The target was an RNA polymerase sigma-70 region 2 domain-containing protein from Bacteroidota: MTISEYNSCVDSFSDGVYRFILKNLKDTEVAHDIVQESFLKLWIKRKEVDSSKGKSYLFTTAYHTMIDYIRKNSRSIFEVTP

The starting binder was a nanobody, numbered here sequentially along its chain: EVQLVESGGGLVQTGGSLRLSCTASGSLSSLSSAGWYRQVPGTQYELVAGITRRGFIAYEDSVKGRFTISRDNAKNTLYLQMNSLKPEDTGMYYCAGLPPGSRSKSWGQGTQVTVSS

The site lay on the target's helices. An acidic stretch of the target, Glu29, Asp33 and Glu37, faced Arg53 and Arg54 in the binder's second complementarity-determining region (CDR2). Nearby, target Gln36 met CDR1 and CDR3, while target Leu40, Trp43 and Ile44 offered a hydrophobic surface to CDR2 and the framework. All structures and binding outcomes described here were computed predictions, not measurements.

## Variant 1: Leu98Val + Gly101Ser

In CDR3, Leu98 rested against target Gln36, and the backbone of Gly101 hydrogen-bonded to target His32. The double edit outperformed the starting design in silico and became the running best.

Val98 still met target Gln36, while Ser101 had no lasting contact. Elsewhere, binder Ser32 gained a hydrogen bond to target Asp33 and contact with Gln36. The benefit may have been indirect, and neither edit could be credited alone.

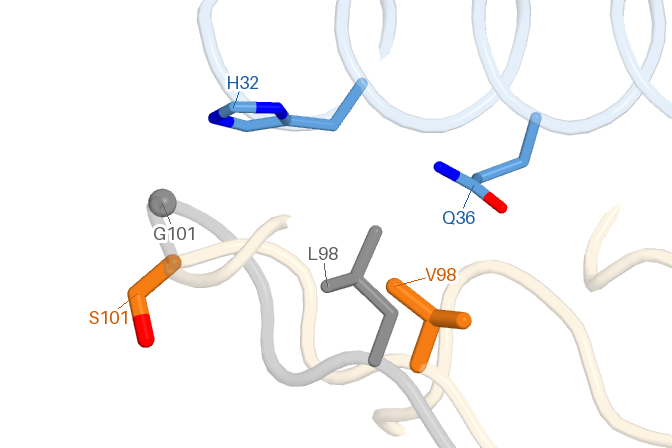
Leu98Val + Gly101Ser beside target His32 and Gln36, with old side chains in gray, new ones in orange and target residues in blue. Each close-up shows one of several predicted models, with close polar atoms joined by dashes; the text goes by what most predictions agree on, which may be fewer bonds.

## Variant 2: Ser32Asp + Ser33Tyr + Tyr59Arg

The CDR1 residues Ser32 and Ser33 hydrogen-bonded to target Asp33 and Gln36 respectively, while Tyr59 in CDR2 grazed target Ile44. Replacing all three was predicted to be severely damaging.

Asp32 touched target His32, Tyr33 touched target Gln36 and Leu40, and Arg59 found no steady partner. The serine hydrogen bonds disappeared, as did CDR2 salt bridges to target Asp33 and Glu37. A carboxylate near the acidic stretch may have contributed.

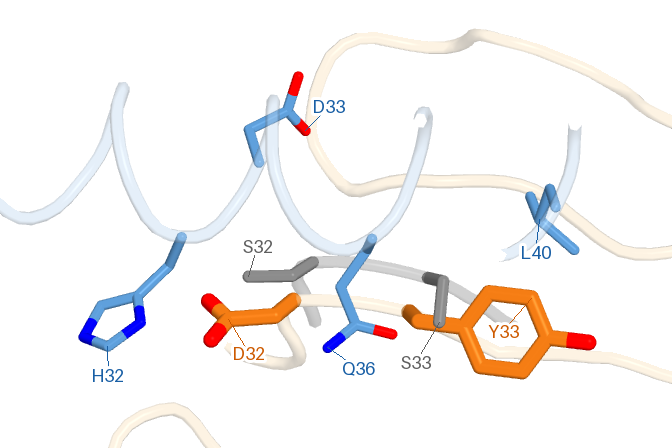
Ser32Asp and Ser33Tyr with target His32, Asp33, Gln36 and Leu40.

## Variant 3: Ser33Gly + Gly50Pro + Phe56Met

Binder Ser33 bonded to target Gln36. In CDR2, Gly50 skimmed target Leu40, and Phe56 lay across target Glu37, Leu40 and Lys41. The combination was predicted to be tolerated, leaving the running best unchanged.

Gly33 gave up the hydrogen bond, Pro50 reached target Leu40 and Trp43, and Met56 kept the phenylalanine's partners. Added hydrophobic contact may have offset lost polar contact.

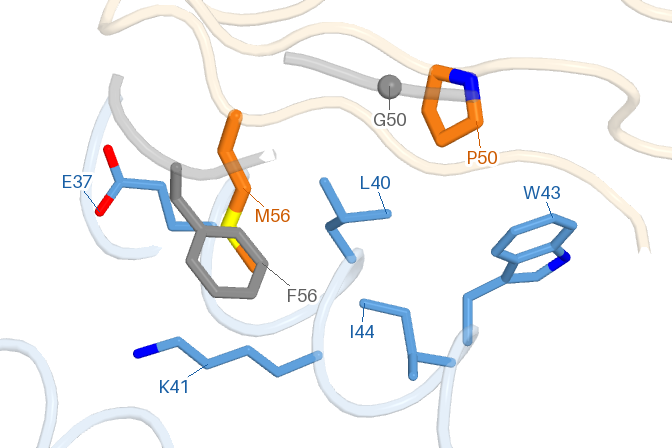
Phe56Met and Gly50Pro with target Glu37, Leu40, Lys41, Trp43 and Ile44.

## Variant 4: Ser32Ala + Thr52Pro + Arg54Tyr

Binder Ser32 contacted target Asp33 and Gln36, and Thr52 in CDR2 touched target Glu37. Binder Arg54 formed a salt bridge with that glutamate and leaned on target Asp33 and Tyr69. This variant underperformed by a wide margin in silico.

The binder could not be placed reliably, so no new contacts could be read. Losing the arginine's charge or constraining the loop with proline were plausible causes.

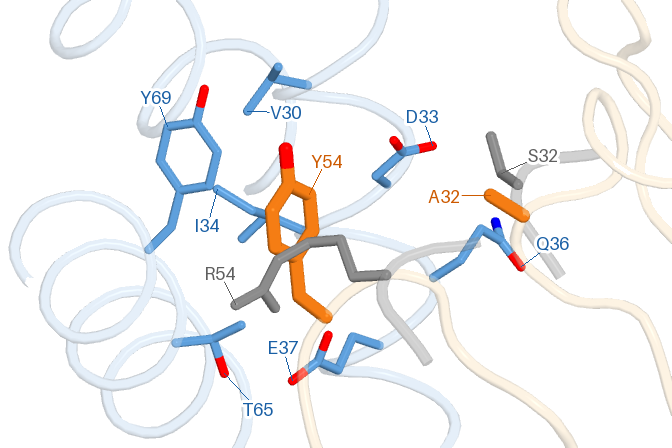
Arg54Tyr and Ser32Ala laid onto the earlier design's pose, near target Asp33, Gln36, Glu37 and Tyr69.

## Variant 5: Ser32Tyr

Binder Ser32 hydrogen-bonded to target Asp33 and sat against Gln36. Tyrosine in its place was predicted to be damaging.

Tyr32 bonded to target Glu29 and touched His32 and Gln36, but binder Arg53 and Arg54 lost packing against target Asp33 and Tyr69 respectively. The long ring seemed to make its contacts at CDR2's expense.

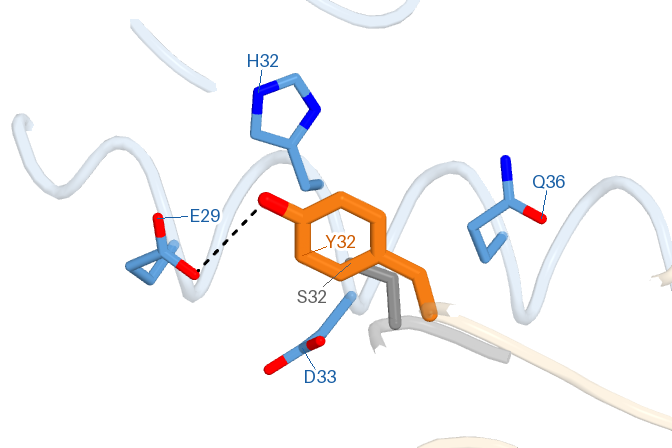
Ser32Tyr with target Glu29, His32, Asp33 and Gln36.

## Variant 6: Thr52Arg + Arg54Val

Binder Thr52 and Arg54 both engaged target Glu37, by packing and by a salt bridge respectively. Editing them together was predicted to be highly damaging.

The binder adopted a different pose, in which neither new residue held a steady contact. Apparently an arginine at 52 could not stand in for the original pair, although the loop's net charge was unchanged.

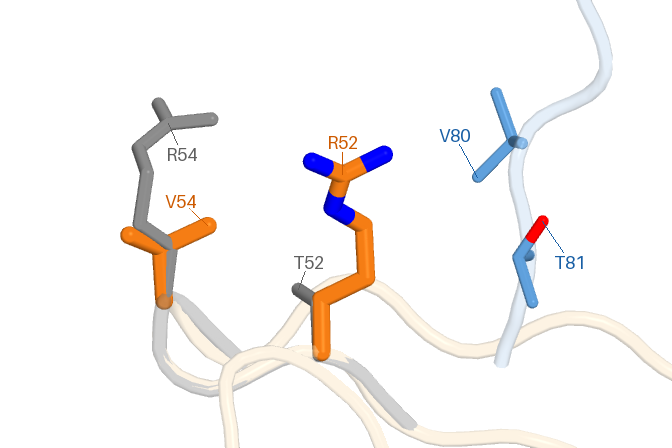
Arg54Val and Thr52Arg, with the old binder laid onto the new pose and target Val80 and Thr81 drawn.

## Variant 7: Gly50Val + Ile51Tyr + Arg54Trp

In CDR2, Gly50 and Ile51 only brushed target Leu40, while Arg54 paired with target Glu37. The variant greatly underperformed the running best in silico.

No dependable pose emerged. Added bulk may have crowded the loop, and a salt bridge partner was again removed, but these effects could not be separated.

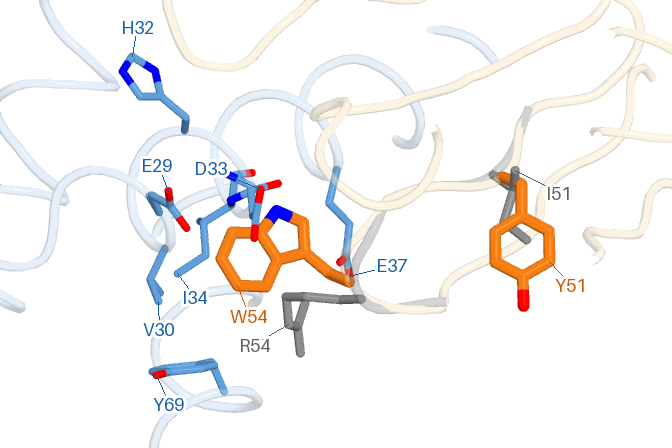
Arg54Trp and Ile51Tyr laid onto the earlier design's pose, near target Glu29, Asp33, Glu37 and Tyr69.

## Variant 8: Gly50Leu

Binder Gly50, at the edge of contact with target Leu40, was now edited alone. The prediction was strongly damaging.

Leu50 did settle against target Leu40, while binder Arg54 lost its packing with target Asp33. Those small changes hardly explained so large a drop. Since proline had been tolerated in variant 3, the position perhaps had room for a compact residue but not a projecting, branched one.

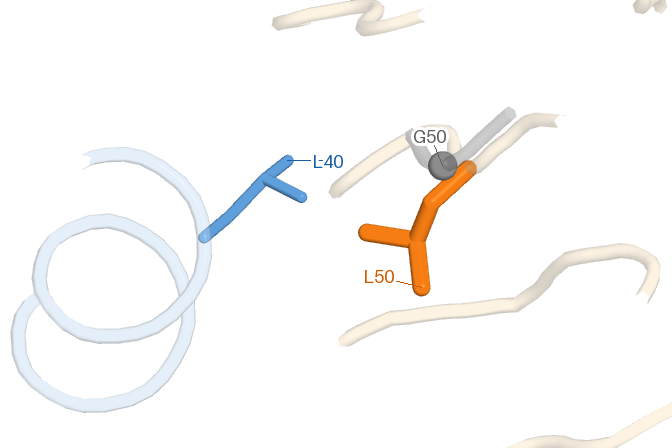
Gly50Leu beside target Leu40.

## Variant 9: Ser32Ala

This edit removed the hydroxyl of binder Ser32, a residue that bonded to target Asp33 and touched Gln36. It was predicted to be tolerated but was not carried forward.

Ala32 made only glancing contact with those target residues, suggesting that the serine's hydrogen bond contributed little. An exposed hydrogen bond often merely replaces one made with water.

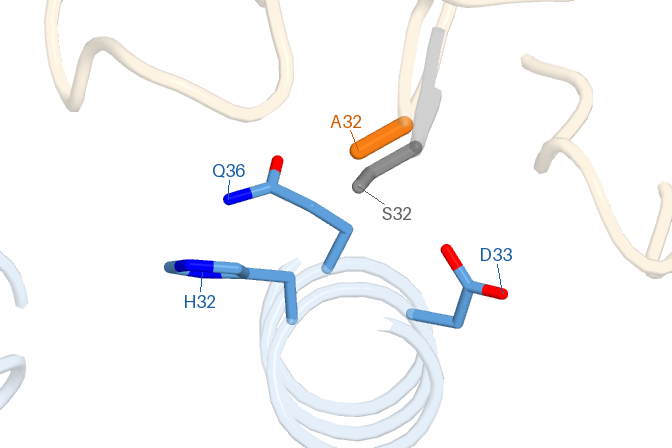
Ser32Ala with target His32, Asp33 and Gln36.

## Variant 10: Arg53Gln

Binder Arg53 formed salt bridges with target Glu29 and Asp33. With glutamine there, the design underperformed heavily in silico.

Gln53 offered only a backbone hydrogen bond to target Asp33, and a new salt bridge from binder Arg54 to that aspartate did not compensate. This single edit suggested that the acidic stretch needed arginine's charge and reach at 53, and that polarity alone was insufficient.

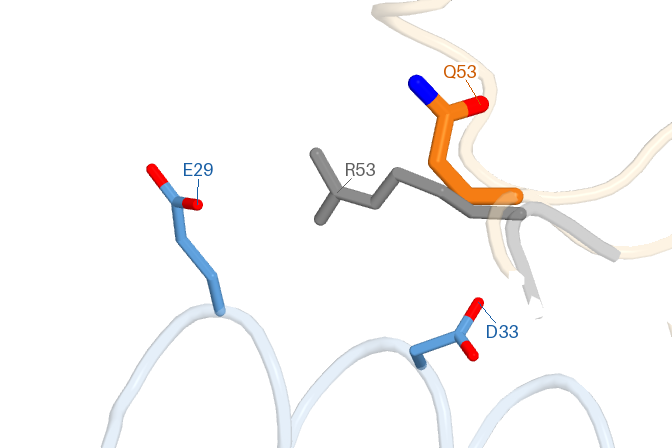
Arg53Gln with target Glu29 and Asp33.

## Variant 11: Ser101Leu

Ser101 in CDR3 had no persistent partner on the target. Leucine was predicted to be advantageous, and it joined Val98 in the new running best.

Leu101 lay against target Thr28, Glu29 and His32, and the backbones of binder residues 101 and 102 hydrogen-bonded to that histidine. Covering this surface probably outweighed the loss of the hydrogen bond between binder Ser33 and target Gln36.

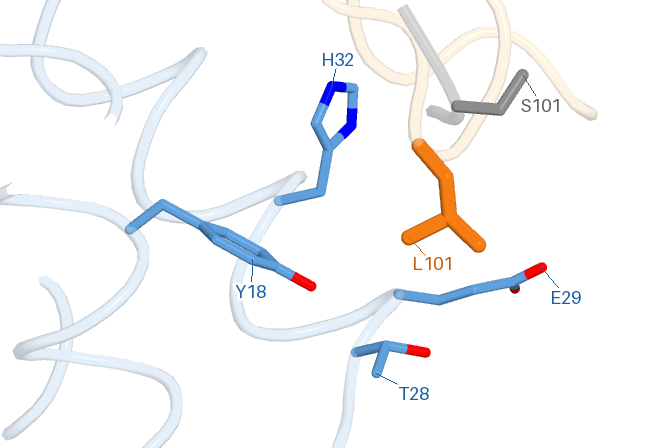
Ser101Leu with target Tyr18, Thr28, Glu29 and His32.

## Variant 12: Ser33Asn

Binder Ser33 now only grazed target Gln36. The asparagine variant underperformed in silico.

Asn33 hydrogen-bonded to target Asp33 and Gln36, but neighbouring binder Ser32 lost its bonds to target His32 and Asp33 and its contact with Gln36. In this setting, the two CDR1 residues may have competed for the same partners.

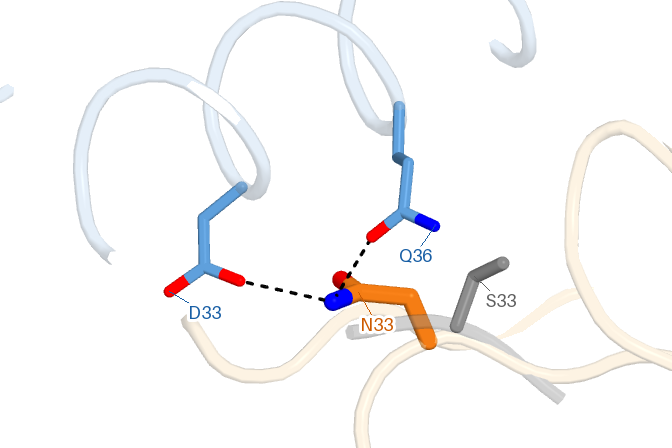
Ser33Asn with target Asp33 and Gln36.

## Variant 13: Phe56Tyr

The ring of binder Phe56 covered target Glu37, Leu40 and Lys41. Adding a hydroxyl was predicted to be tolerated, and the running best kept phenylalanine.

Tyr56 made the same contacts, so the ring apparently did the work and the hydroxyl added little.

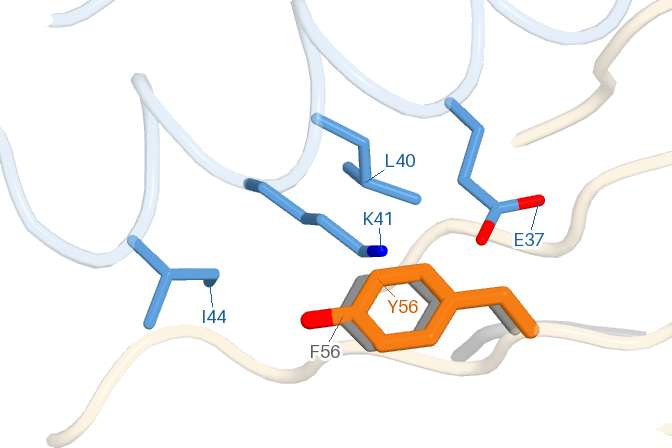
Phe56Tyr with target Glu37, Leu40, Lys41 and Ile44.

## Variant 14: Ser32His + Ser33Asn + Val98Leu

Binder Ser32 bonded to target His32 and Asp33, while binder Ser33 lightly touched target Gln36 and Val98 rested against it. Together the edits outperformed the running best in silico, and all three were carried forward.

The pose shifted. Binder His32 had no steady contact, Asn33 hydrogen-bonded to target Asp33 and Gln36, and Leu98 added contact with target Leu40 and a backbone hydrogen bond to Gln36. Binder Leu47 gained a backbone bond to target Trp43, although binder Leu101 lost much of its earlier contact. Asn33 had been damaging alone, so its value apparently depended on one or both accompanying edits.

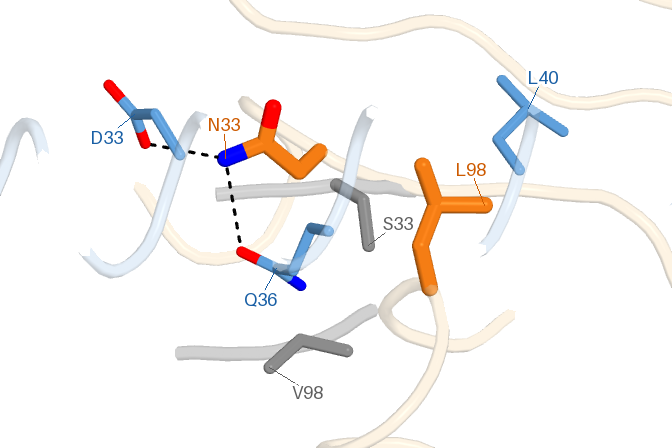
Val98Leu and Ser33Asn with target Asp33, Gln36 and Leu40, the old binder laid onto the new pose.

## Variant 15: Asn33Ala

Binder Asn33 held target Asp33 and Gln36 through hydrogen bonds. Trimming it to alanine was predicted to be damaging.

Ala33 kept only packing with target Gln36. Binder His32 moved in on target His32, Asp33 and Gln36, while framework contacts with target Trp43 thinned. The amide probably helped to hold the shifted pose.

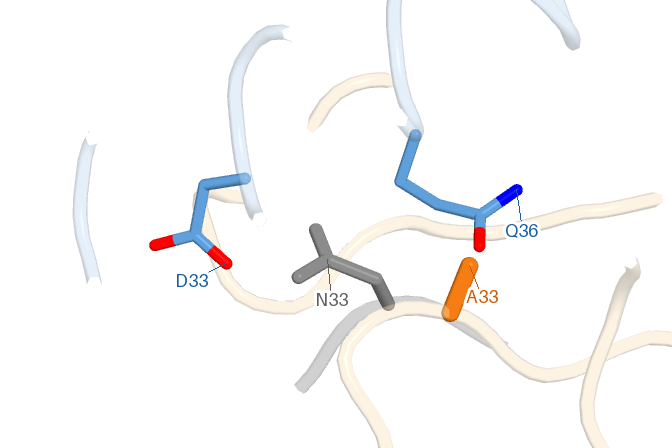
Asn33Ala with target Asp33 and Gln36.

## Variant 16: Phe56Trp + Ala58Ile + Arg103Tyr

In CDR2, Phe56 covered target Glu37, Leu40 and Lys41, and Ala58 met target Leu40 and Ile44. Arg103 in CDR3 lay along target Asn7 and Val10 and formed a salt bridge with Asp11. The variant underperformed sharply in silico.

Trp56 and Ile58 kept the same partners, Tyr103 went to target Trp43, and the pose shifted, with binder Asn33 losing its hydrogen bonds. Extra bulk in CDR2 may have displaced the binder, though no edit was isolated.

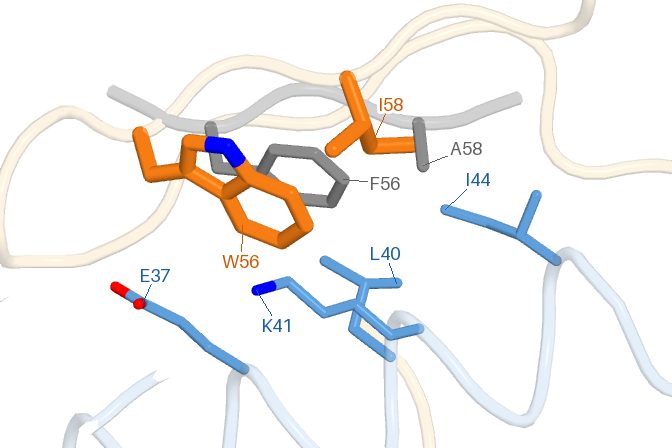
Phe56Trp and Ala58Ile with target Glu37, Leu40, Lys41 and Ile44.

## Variant 17: Phe56Tyr + Arg103Trp

Binder Phe56 again started against target Glu37, Leu40 and Lys41, and binder Arg103 against target Asn7, Val10 and Asp11. This pair of edits was predicted to be tolerated and was not kept.

Tyr56 preserved the ring's contacts, whereas Trp103 had no stable partner. The salt bridge to target Asp11 therefore seemed dispensable, making its loss an unlikely explanation for variant 16.

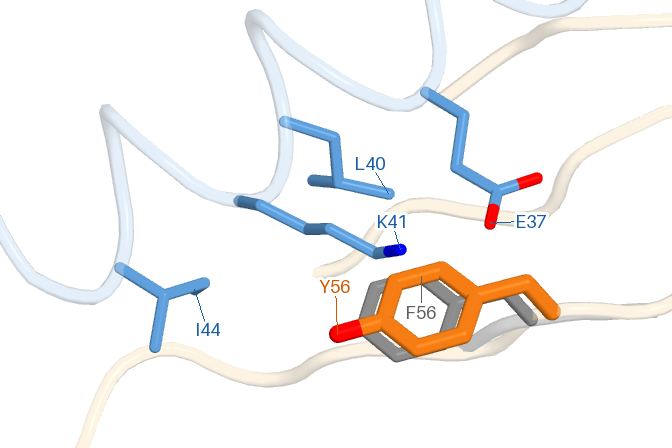
Phe56Tyr beside target Glu37, Leu40, Lys41 and Ile44.

## Variant 18: Asn33Asp + Arg53His + Arg103Lys

Binder Asn33 bonded to target Asp33 and Gln36, binder Arg53 paired with target Glu29 and Asp33, and binder Arg103 with target Asp11. The edits were predicted to be very damaging.

The binder's new Asp33 sat close to the like charge of target Asp33, His53 scarcely reached the acidic stretch, and Lys103 made no lasting contact. Binder Arg54 switched its salt bridge from target Glu37 to Asp33. Adding negative charge while removing positive charge opposite an acidic surface was the likely cause.

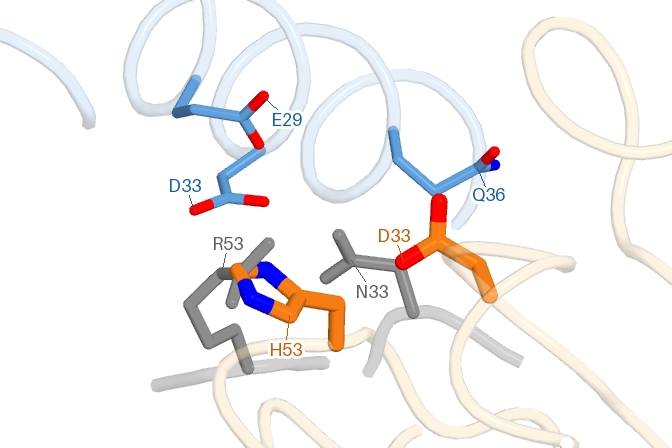
Asn33Asp and Arg53His with target Glu29, Asp33 and Gln36.

## The final design and what the predictions favored

The overall best was variant 14: EVQLVESGGGLVQTGGSLRLSCTASGSLSSLHNAGWYRQVPGTQYELVAGITRRGFIAYEDSVKGRFTISRDNAKNTLYLQMNSLKPEDTGMYYCAGLPPLSRSKSWGQGTQVTVSS

It differed from the start by Ser32His + Ser33Asn + Gly101Leu, position 98 having returned to leucine. It far outperformed the starting design in silico, with a confidently predicted interface.

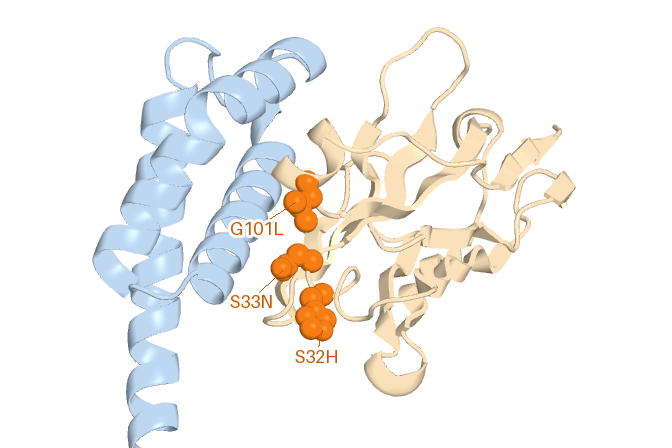
The whole final complex, with the target in pale blue, the binder in pale orange and side chains that differ from the start as orange spheres.

The predictions favored long, positive side chains in CDR2 facing the target's acids: Arg53 for target Glu29 and Asp33, and Arg54 for target Glu37 and Asp68. The evidence was firmer for Arg53, since Arg54 was never edited alone. Around target Leu40, they favored phenylalanine or tyrosine at binder position 56, with methionine tolerated in one combination, alongside small residues at 50 and 58. The framework extended the interface, with binder Leu47 on target Trp43 and binder Glu60 paired with target Arg46 and Lys47.

Around target Asp33 and Gln36, the favored arrangement was a neutral amide at binder position 33, but only when accompanied by the binder's His32 and Leu98. Leucine was favored over serine at binder position 101, while the hydrogen bond of binder Ser32 and the salt bridge of Arg103 appeared expendable where tested. The predictions disfavored leucine at binder position 50, tyrosine at 32 and loss of the CDR2 arginines. Less directly, combined edits argued against acidic residues at binder positions 32 and 33 and against enlarging 56 and 58 together.